Researcher: The target is the cell filamentation protein Fic from Corynebacterium, or possibly one domain of it. The site is mostly helical, mixing nonpolar side chains with charged and polar ones.

Target sequence: MTPEQLLLVAREFCAQHKVTVTNFGALVAAASLSTAKMEGIAIHGNRVQAARAMRDLLVAYPALNAHNDAFATVCARVYMEIEDRLSLR

Starting nanobody: QVQLVESGGGLVQAGGSLRLSCTASGYTARIFLTAWYRQAPGKERELVAAIILDDSTDYADSVKGRFTISRDNTKNTVSLQMDSLKPEDTAVYYCNARAVDLTTPEVYKFWGQGTQVTVSS

The predicted pose of the binder on its target:
Amino acid sequence: MTPEQLLLVAREFCAQHKVTVTNFGALVAAASLSTAKMEGIAIHGNRVQAARAMRDLLVAYPALNAHNDAFATVCARVYMEIEDRLSLR
Amino acid sequence: QVQLVESGGGLVQAGGSLRLSCTASGYTARIFLTAWYRQAPGKERELVAAIILDDSTDYADSVKGRFTISRDNTKNTVSLQMDSLKPEDTAVYYCNARAVDLTTPEVYKFWGQGTQVTVSS
């Protein structure tokens, strides 16, 4: 998931919830985490772990002035569906 | 609930063109991914093309350079322009949309009914 995709999700979420982005660095960090390798090995089938790590990062390191738990869940679920676009389920 | 209406399928000679359209209607969930899949008789359904909320696109190798996916947000329509059609492109084409409710949050997947594309040699 790119920083640009995550920023678009944040803008939509903020408009809906009447909140603002107060920490763009958290958004960039979360996007970067979603594409990171661990221990130099690609983590096959670990998109669930990447989604969980993204959620946990955004909870611990908030990007918004409010509703960060809900925002983190939205980001993780959107990430999962973008990564699963080859799925027919 | 989002409803998807597909159109533009039909019969065409090899080398010809068709344009498929997928129009979303209904309420409230934010579509963040729209894709076209196809299924030929006796084969698995496969991804053809996808468009993401930032207009980034992804194509199956077999259609790159011939097919173009695009989005018109003013009409809630995603289109697949299919050029240089081959008999191997004969399939039922399905529109799929993935949407998020930003409040619950819930993710939803919607499928169209499918539209037949037949390419004669």

How does the binder sit?

Modeller: Numbering runs sequentially along each chain, not by an antibody scheme. The binder's CDR1 puts Phe32 against target Val78, Glu81 and Ile82. CDR2 meets target Gln5, Leu8 and Arg85, CDR3 stretches from target His17 across to Ser87, and the framework covers target Leu88. All structures and binding changes here are computed predictions, not measurements.

Researcher: Is the predicted effect of the binder substitutions R30K+K109H on affinity positive, negative, or null?

Modeller: Positive in the prediction, so this variant becomes the running best. In CDR1, Lys30 keeps arginine's salt bridge to target Glu12. In CDR3, His109 trades a salt bridge with target Glu81 for a hydrogen bond and packing, and also reaches target Arg89, bonding to its backbone. That broader contact may explain the gain, but neither substitution is tested alone.

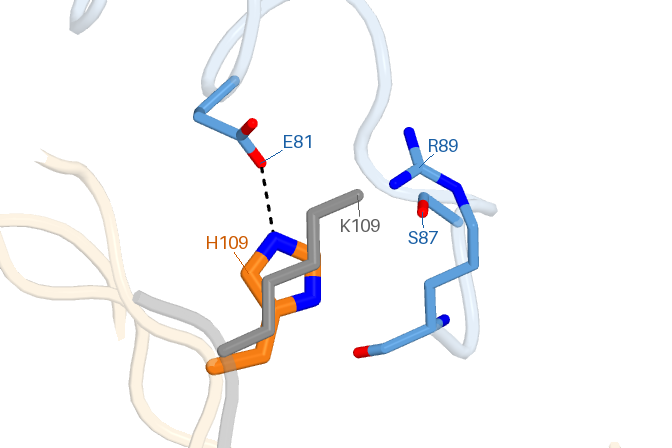
K109H beside target Glu81, Ser87 and Arg89, with the old side chain gray, the new one orange and target residues blue. Only one of the repeated predictions is pictured each time, with dashes for its possible hydrogen bonds; the description keeps to bonds found in a majority of the models.

Researcher: If T103V is made, does predicted binding suffer?

Modeller: No, it is expected to hold steady. The binder's Thr103, in CDR3, hydrogen-bonds to target Gln16, whereas the similarly sized valine simply rests against it. The exchange looks even and is not kept.

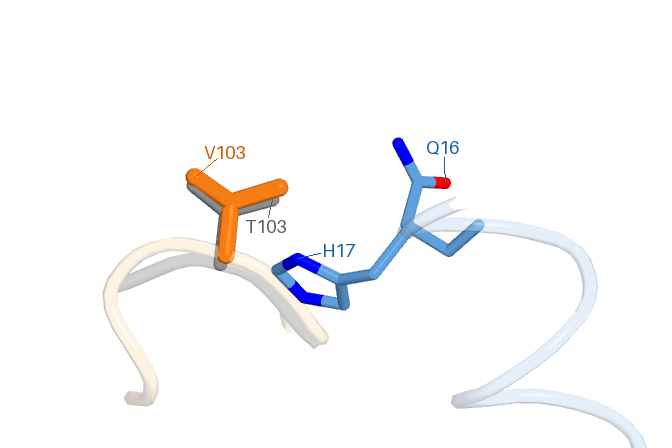
T103V beside target Gln16 and His17.

Researcher: Does L102N+P105S improve modelled affinity?

Modeller: No, modelled affinity is steady, and the running best stays. Binder Asn102 contacts target Phe13 instead of Glu12, while Ser105 keeps target Thr73 but loses Val74. Both CDR3 positions retain their backbone hydrogen bonds, to target His17 and Arg77, which may be why polar replacements are tolerated.

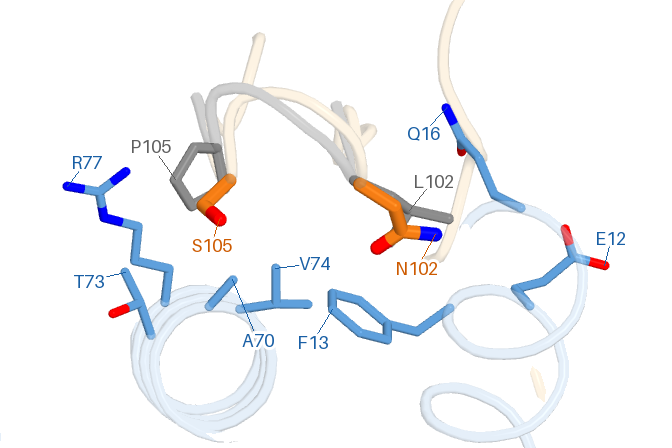
L102N+P105S among target Glu12, Phe13, Gln16, Thr73, Val74 and Arg77.

Researcher: Is the computed effect of D58L positive, negative, or null?

Modeller: Null, as computed, so it is not adopted. The binder's Asp58, in CDR2, forms a salt bridge with target Arg85, while leucine only grazes target Arg85 and Leu88. The charge pair appears dispensable, perhaps because water competes for it.

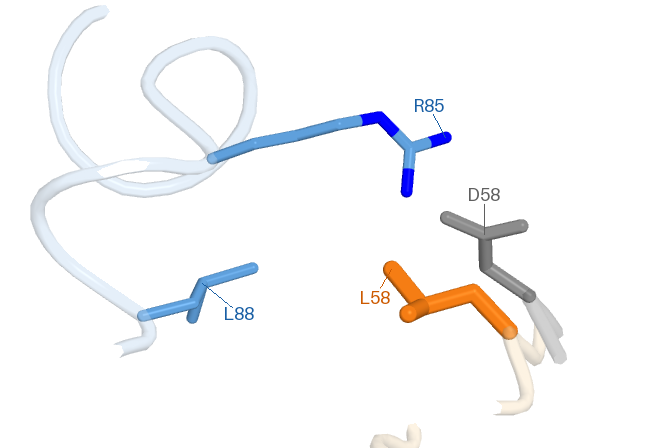
D58L beside target Arg85 and Leu88.

Researcher: With F32R+L102Q, would predicted binding suffer?

Modeller: Yes, it is predicted to suffer greatly, and the pair is dropped. The variant cannot be placed reliably on the target, so its contacts are unknown. Charge where binder Phe32 meets target Val78 and Ile82 is a plausible cause, but glutamine also replaces the binder leucine lying along target Glu12 and Gln16.

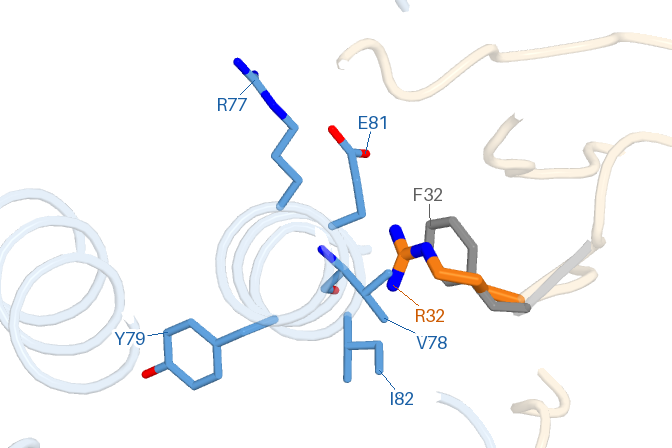
F32R, laid onto the earlier design's pose, near target Arg77, Val78, Tyr79, Glu81 and Ile82.

Researcher: Tell me whether F32Y improves predicted affinity.

Modeller: No, predicted affinity drops sharply, so the binder keeps Phe32. Tyrosine still touches target Val78 and reaches Val9, but loses Glu81 and Ile82. It adds only a hydroxyl, which suggests that this largely nonpolar spot cannot accommodate a polar tip without displacing the ring.

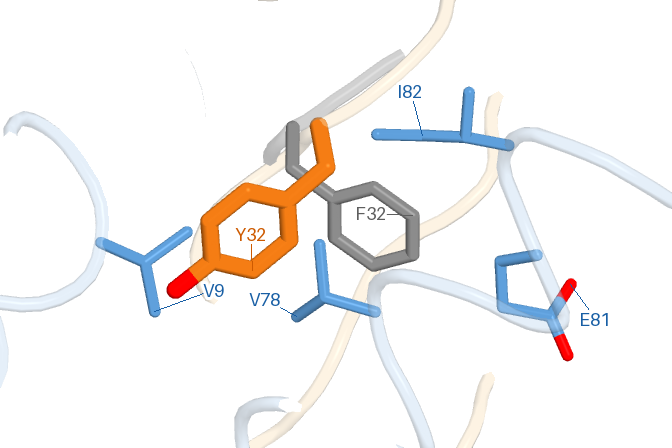
F32Y among target Val9, Val78, Glu81 and Ile82.

Researcher: Is the modelled effect of K30W positive, negative, or null?

Modeller: Positive, as modelled, making this the running best. Binder Trp30 gives up the salt bridge to target Glu12 but still lies against that residue and extends to target Val9. The broad indole probably repays the lost charge by covering nonpolar surface. The gain comes despite binder Ile52 and Ser56 losing their hold on target Gln5, and binder Val100 easing off target Val78.

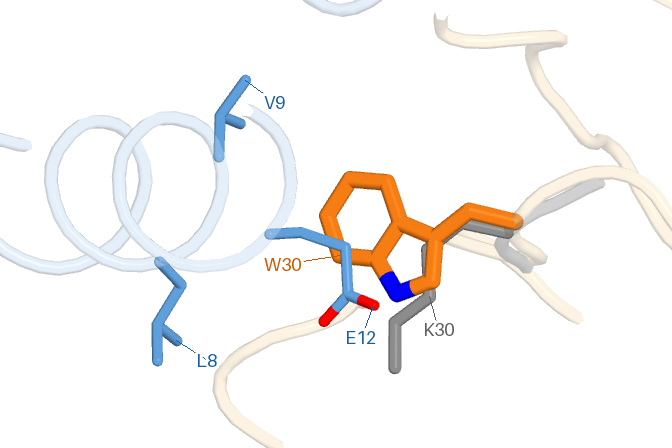
K30W beside target Leu8, Val9 and Glu12.

Researcher: If F32L is made, does computed binding suffer?

Modeller: Yes, computed binding weakens, and the substitution is rejected. Leucine touches target Val78 and Glu81, as phenylalanine does here, plus Ile82, so its own contacts do not explain the loss. It may fill the space less well than a flat ring. Other contacts shift too, including loss of the backbone hydrogen bond from binder Leu102 to target His17.

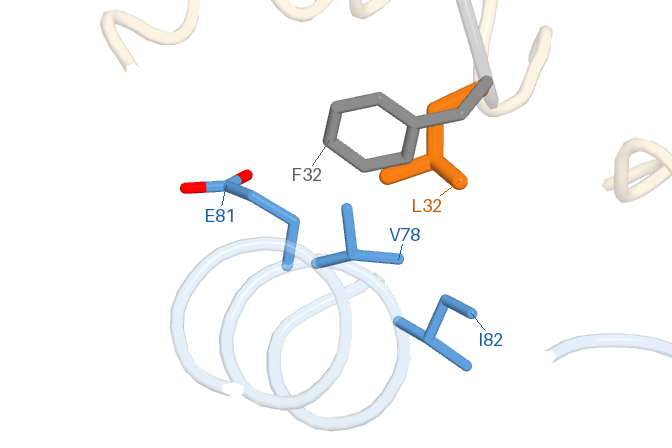
F32L beside target Val78, Glu81 and Ile82.

Researcher: Does V100F improve expected affinity?

Modeller: No, expected affinity falls steeply, so valine stays. Binder Val100, in CDR3, only brushes target Val74 and Val78. Phenylalanine presses against target Val74 and Arg77, while binder Pro105 loses its packing with target Thr73 and Val74. The extra bulk seems to push the rest of the loop off its seat.

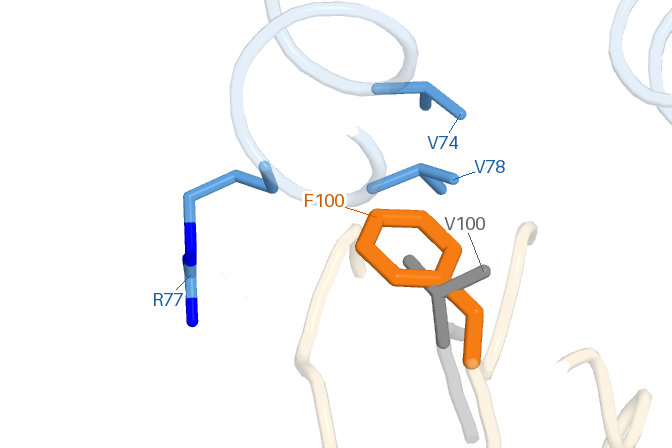
V100F beside target Val74, Arg77 and Val78.

Researcher: Is the predicted effect of F32R alone positive, negative, or null?

Modeller: Strongly negative in the prediction, and it is discarded. Arginine keeps contact with target Val78 and Glu81 and even forms a salt bridge to the latter, but binder His109 loses its hydrogen bond and packing there. The new charge pair probably cannot repay partly burying a charge and displacing an existing partner.

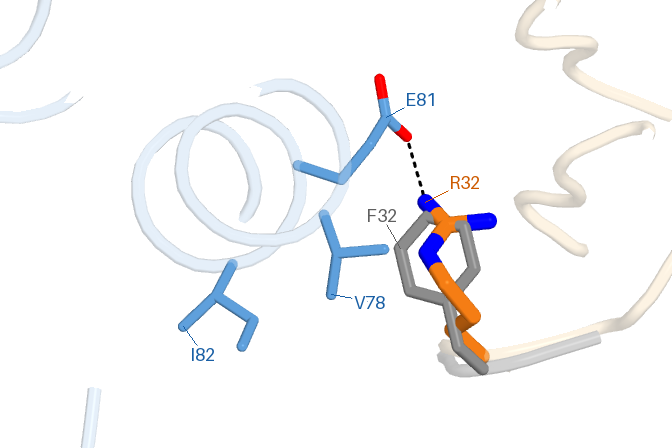
F32R beside target Val78, Glu81 and Ile82.

Researcher: With L53T+S56A, would modelled binding suffer?

Modeller: No, modelled binding holds, leaving the running best unchanged. In CDR2, the smaller Thr53 keeps target Leu8 but lets go of Gln5, which Ala56 skims just as serine does. Binder Ile52 picks up target Gln5, possibly compensating.

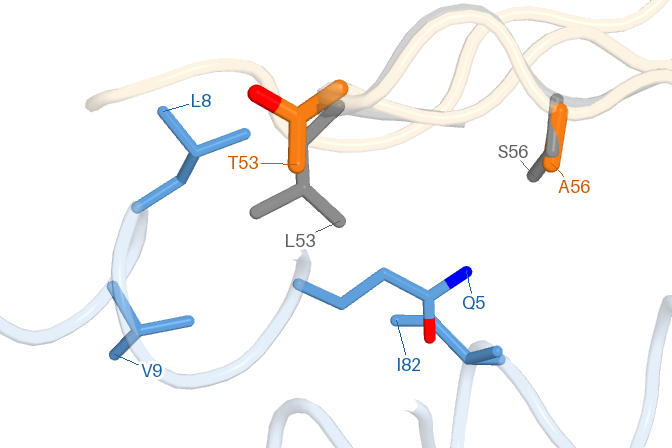
L53T+S56A near target Gln5, Leu8, Val9 and Ile82.

Researcher: Tell me whether L53F+D58I improves computed affinity.

Modeller: Yes, computed affinity improves, and both enter the running best. Binder Phe53 keeps target Gln5 and Leu8 and adds Val9 and Val78, spanning nonpolar residues distant in sequence. Binder Ile58 replaces the salt bridge to target Arg85 with packing. The earlier neutral D58L makes the ring the likelier contributor, though no variant isolates it.

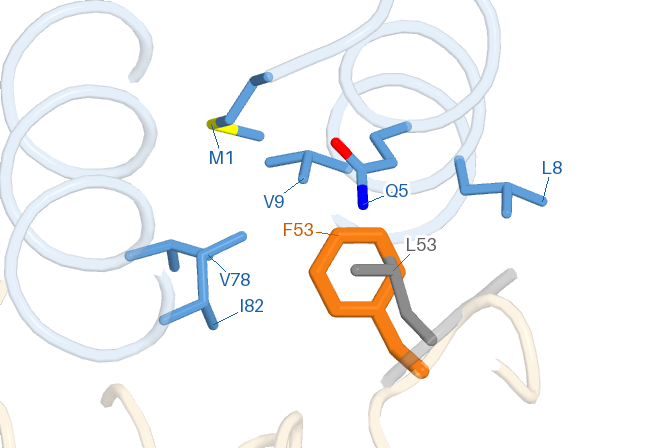
L53F among target Met1, Gln5, Leu8, Val9, Val78 and Ile82.

Researcher: Is the expected effect of H109N positive, negative, or null?

Modeller: Null, by prediction, so histidine remains. The shorter asparagine loses the hydrogen bond to target Glu81 and finds no lasting partner. That bond may matter little, or new hydrogen bonds from the binder's framework Tyr37 to target Arg85 and Arg89 may offset it.

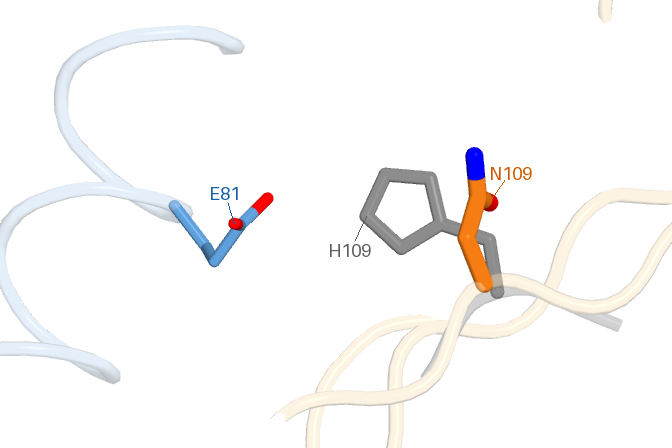
H109N beside target Glu81.

Researcher: If L102M is made, does predicted binding suffer?

Modeller: No, predicted binding is level, and leucine stays. Methionine, similarly nonpolar, reproduces its contacts with target Glu12, Phe13, Gln16 and Val74, along with the backbone hydrogen bond to target His17.

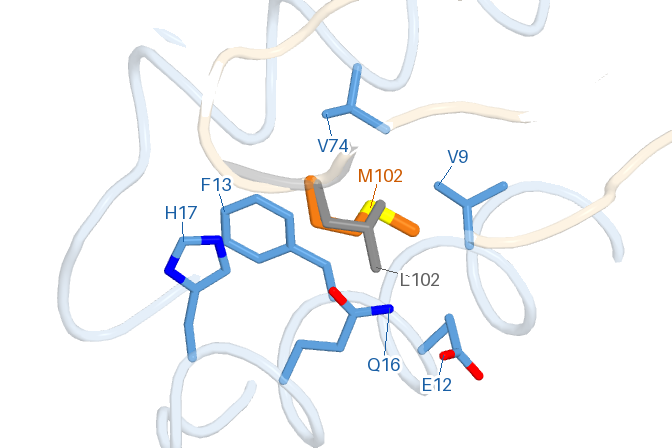
L102M among target Glu12, Phe13, Gln16, His17 and Val74.

Researcher: Does P105Y improve modelled affinity?

Modeller: No, modelled affinity is steady, so proline is retained. Tyrosine leaves target Thr73, keeps Val74 and reaches Phe13, His17 and Ala70, with the backbone bond to target Arg77 intact. Binder Glu106 also gains a salt bridge to that arginine. The contacts do not explain why this brings no benefit.

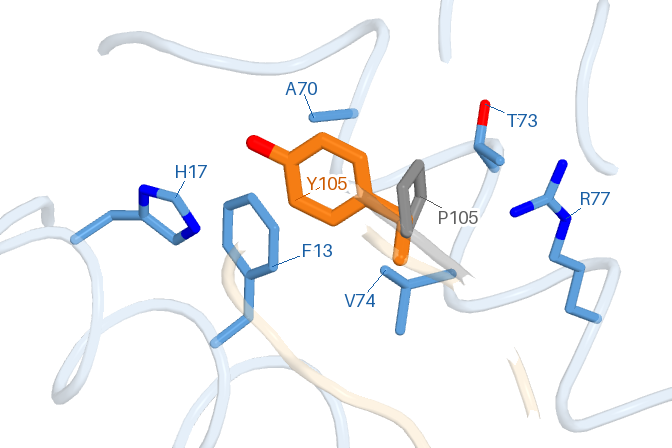
P105Y among target Phe13, His17, Ala70, Thr73, Val74 and Arg77.

Researcher: Is the computed effect of E106Q positive, negative, or null?

Modeller: Null, as computed, and it is not carried forward. Glutamate and glutamine at this CDR3 position both make only glancing contact with target Arg77, so removing the charge probably disturbs little.

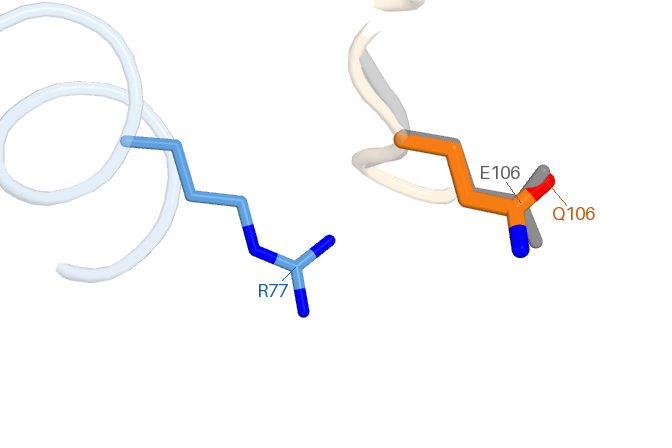
E106Q beside target Arg77.

Researcher: With T103D+V107I, would expected binding suffer?

Modeller: No, it is expected to hold steady, and the running best stands. Binder Asp103 turns a faint touch into hydrogen bonds with target Gln16 and His17, while Ile107 lies against target Arg77 and Glu81 as valine does. The cost of stripping water from aspartate may cancel the new bonds, and binder Phe53 also loses target Val78.

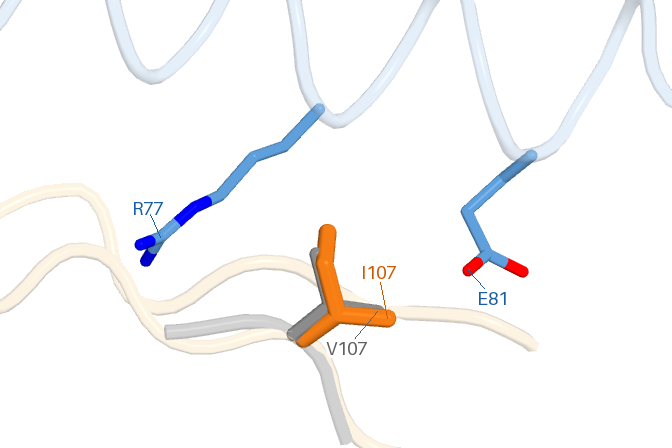
V107I beside target Arg77 and Glu81.

Researcher: Tell me whether I58V+T103V improves predicted affinity.

Modeller: No, predicted affinity is about the same, and neither is kept. The shorter binder Val58 loses target Arg85, while Val103 settles against target Gln16. Both positions seem forgiving, in line with their earlier substitutions.

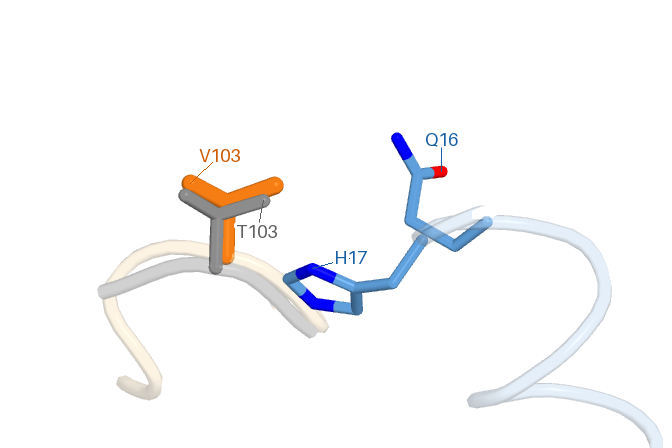
T103V near target Gln16 and His17.

Researcher: Is the modelled effect of W30F+V107I positive, negative, or null?

Modeller: Negative, as modelled, so the pair is rejected. Binder Phe30 still meets target Glu12 but no longer reaches Val9, while Ile107 preserves valine's contacts. Since V107I also appears in a neutral variant, the smaller ring is the likelier cause, although it is not tested alone.

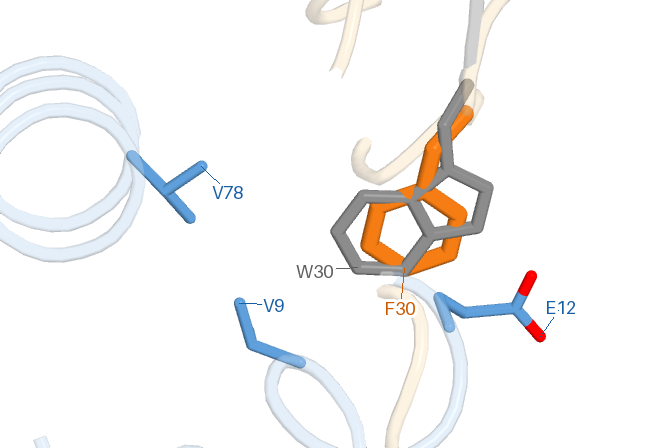
W30F beside target Val9, Glu12 and Val78.

Researcher: Which design comes out best overall?

Modeller: The one carrying R30W+L53F+D58I+K109H relative to the start. It is predicted to bind far better than the starting nanobody, with a confidently modelled interface.

Final sequence: QVQLVESGGGLVQAGGSLRLSCTASGYTAWIFLTAWYRQAPGKERELVAAIIFDDSTIYADSVKGRFTISRDNTKNTVSLQMDSLKPEDTAVYYCNARAVDLTTPEVYHFWGQGTQVTVSS

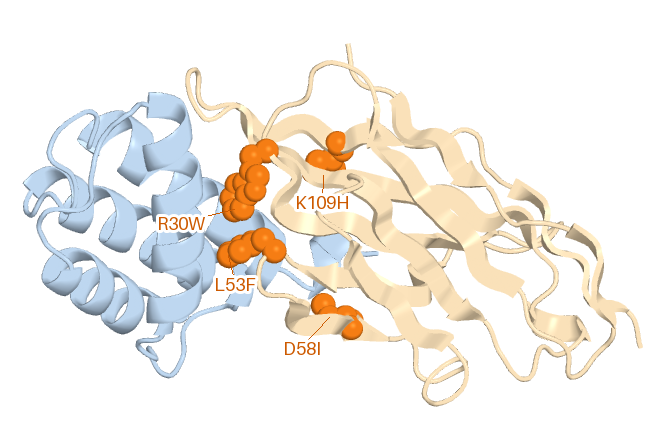
The final complex, with the target pale blue, the binder pale orange and side chains that differ from the start as orange spheres.

Researcher: What does this target want from a binder?

Modeller: The predictions favor aromatic cover over the nonpolar patch of target Leu8, Val9, Val78 and Ile82. On the binder, that means Phe32, which outperforms every replacement tried, Trp30, large enough to reach target Val9, and Phe53, favored together with Ile58.

In the binder's CDR3, they favor a small Val100 and a loop that keeps the backbone hydrogen bonds from positions 102 and 105 to target His17 and Arg77. Binder Arg98 pairs with target Glu81 in both the starting and final designs, though its importance is untested. Binder positions 58, 102, 103, 105, 106 and 109 accept some variety.

They argue against a hydroxyl, a charge or loss of the ring at binder position 32, bulk at 100, and probably a smaller ring at 30. Extra salt bridges and hydrogen bonds do not reliably raise predicted affinity here, and well-fitted nonpolar contact appears to matter more.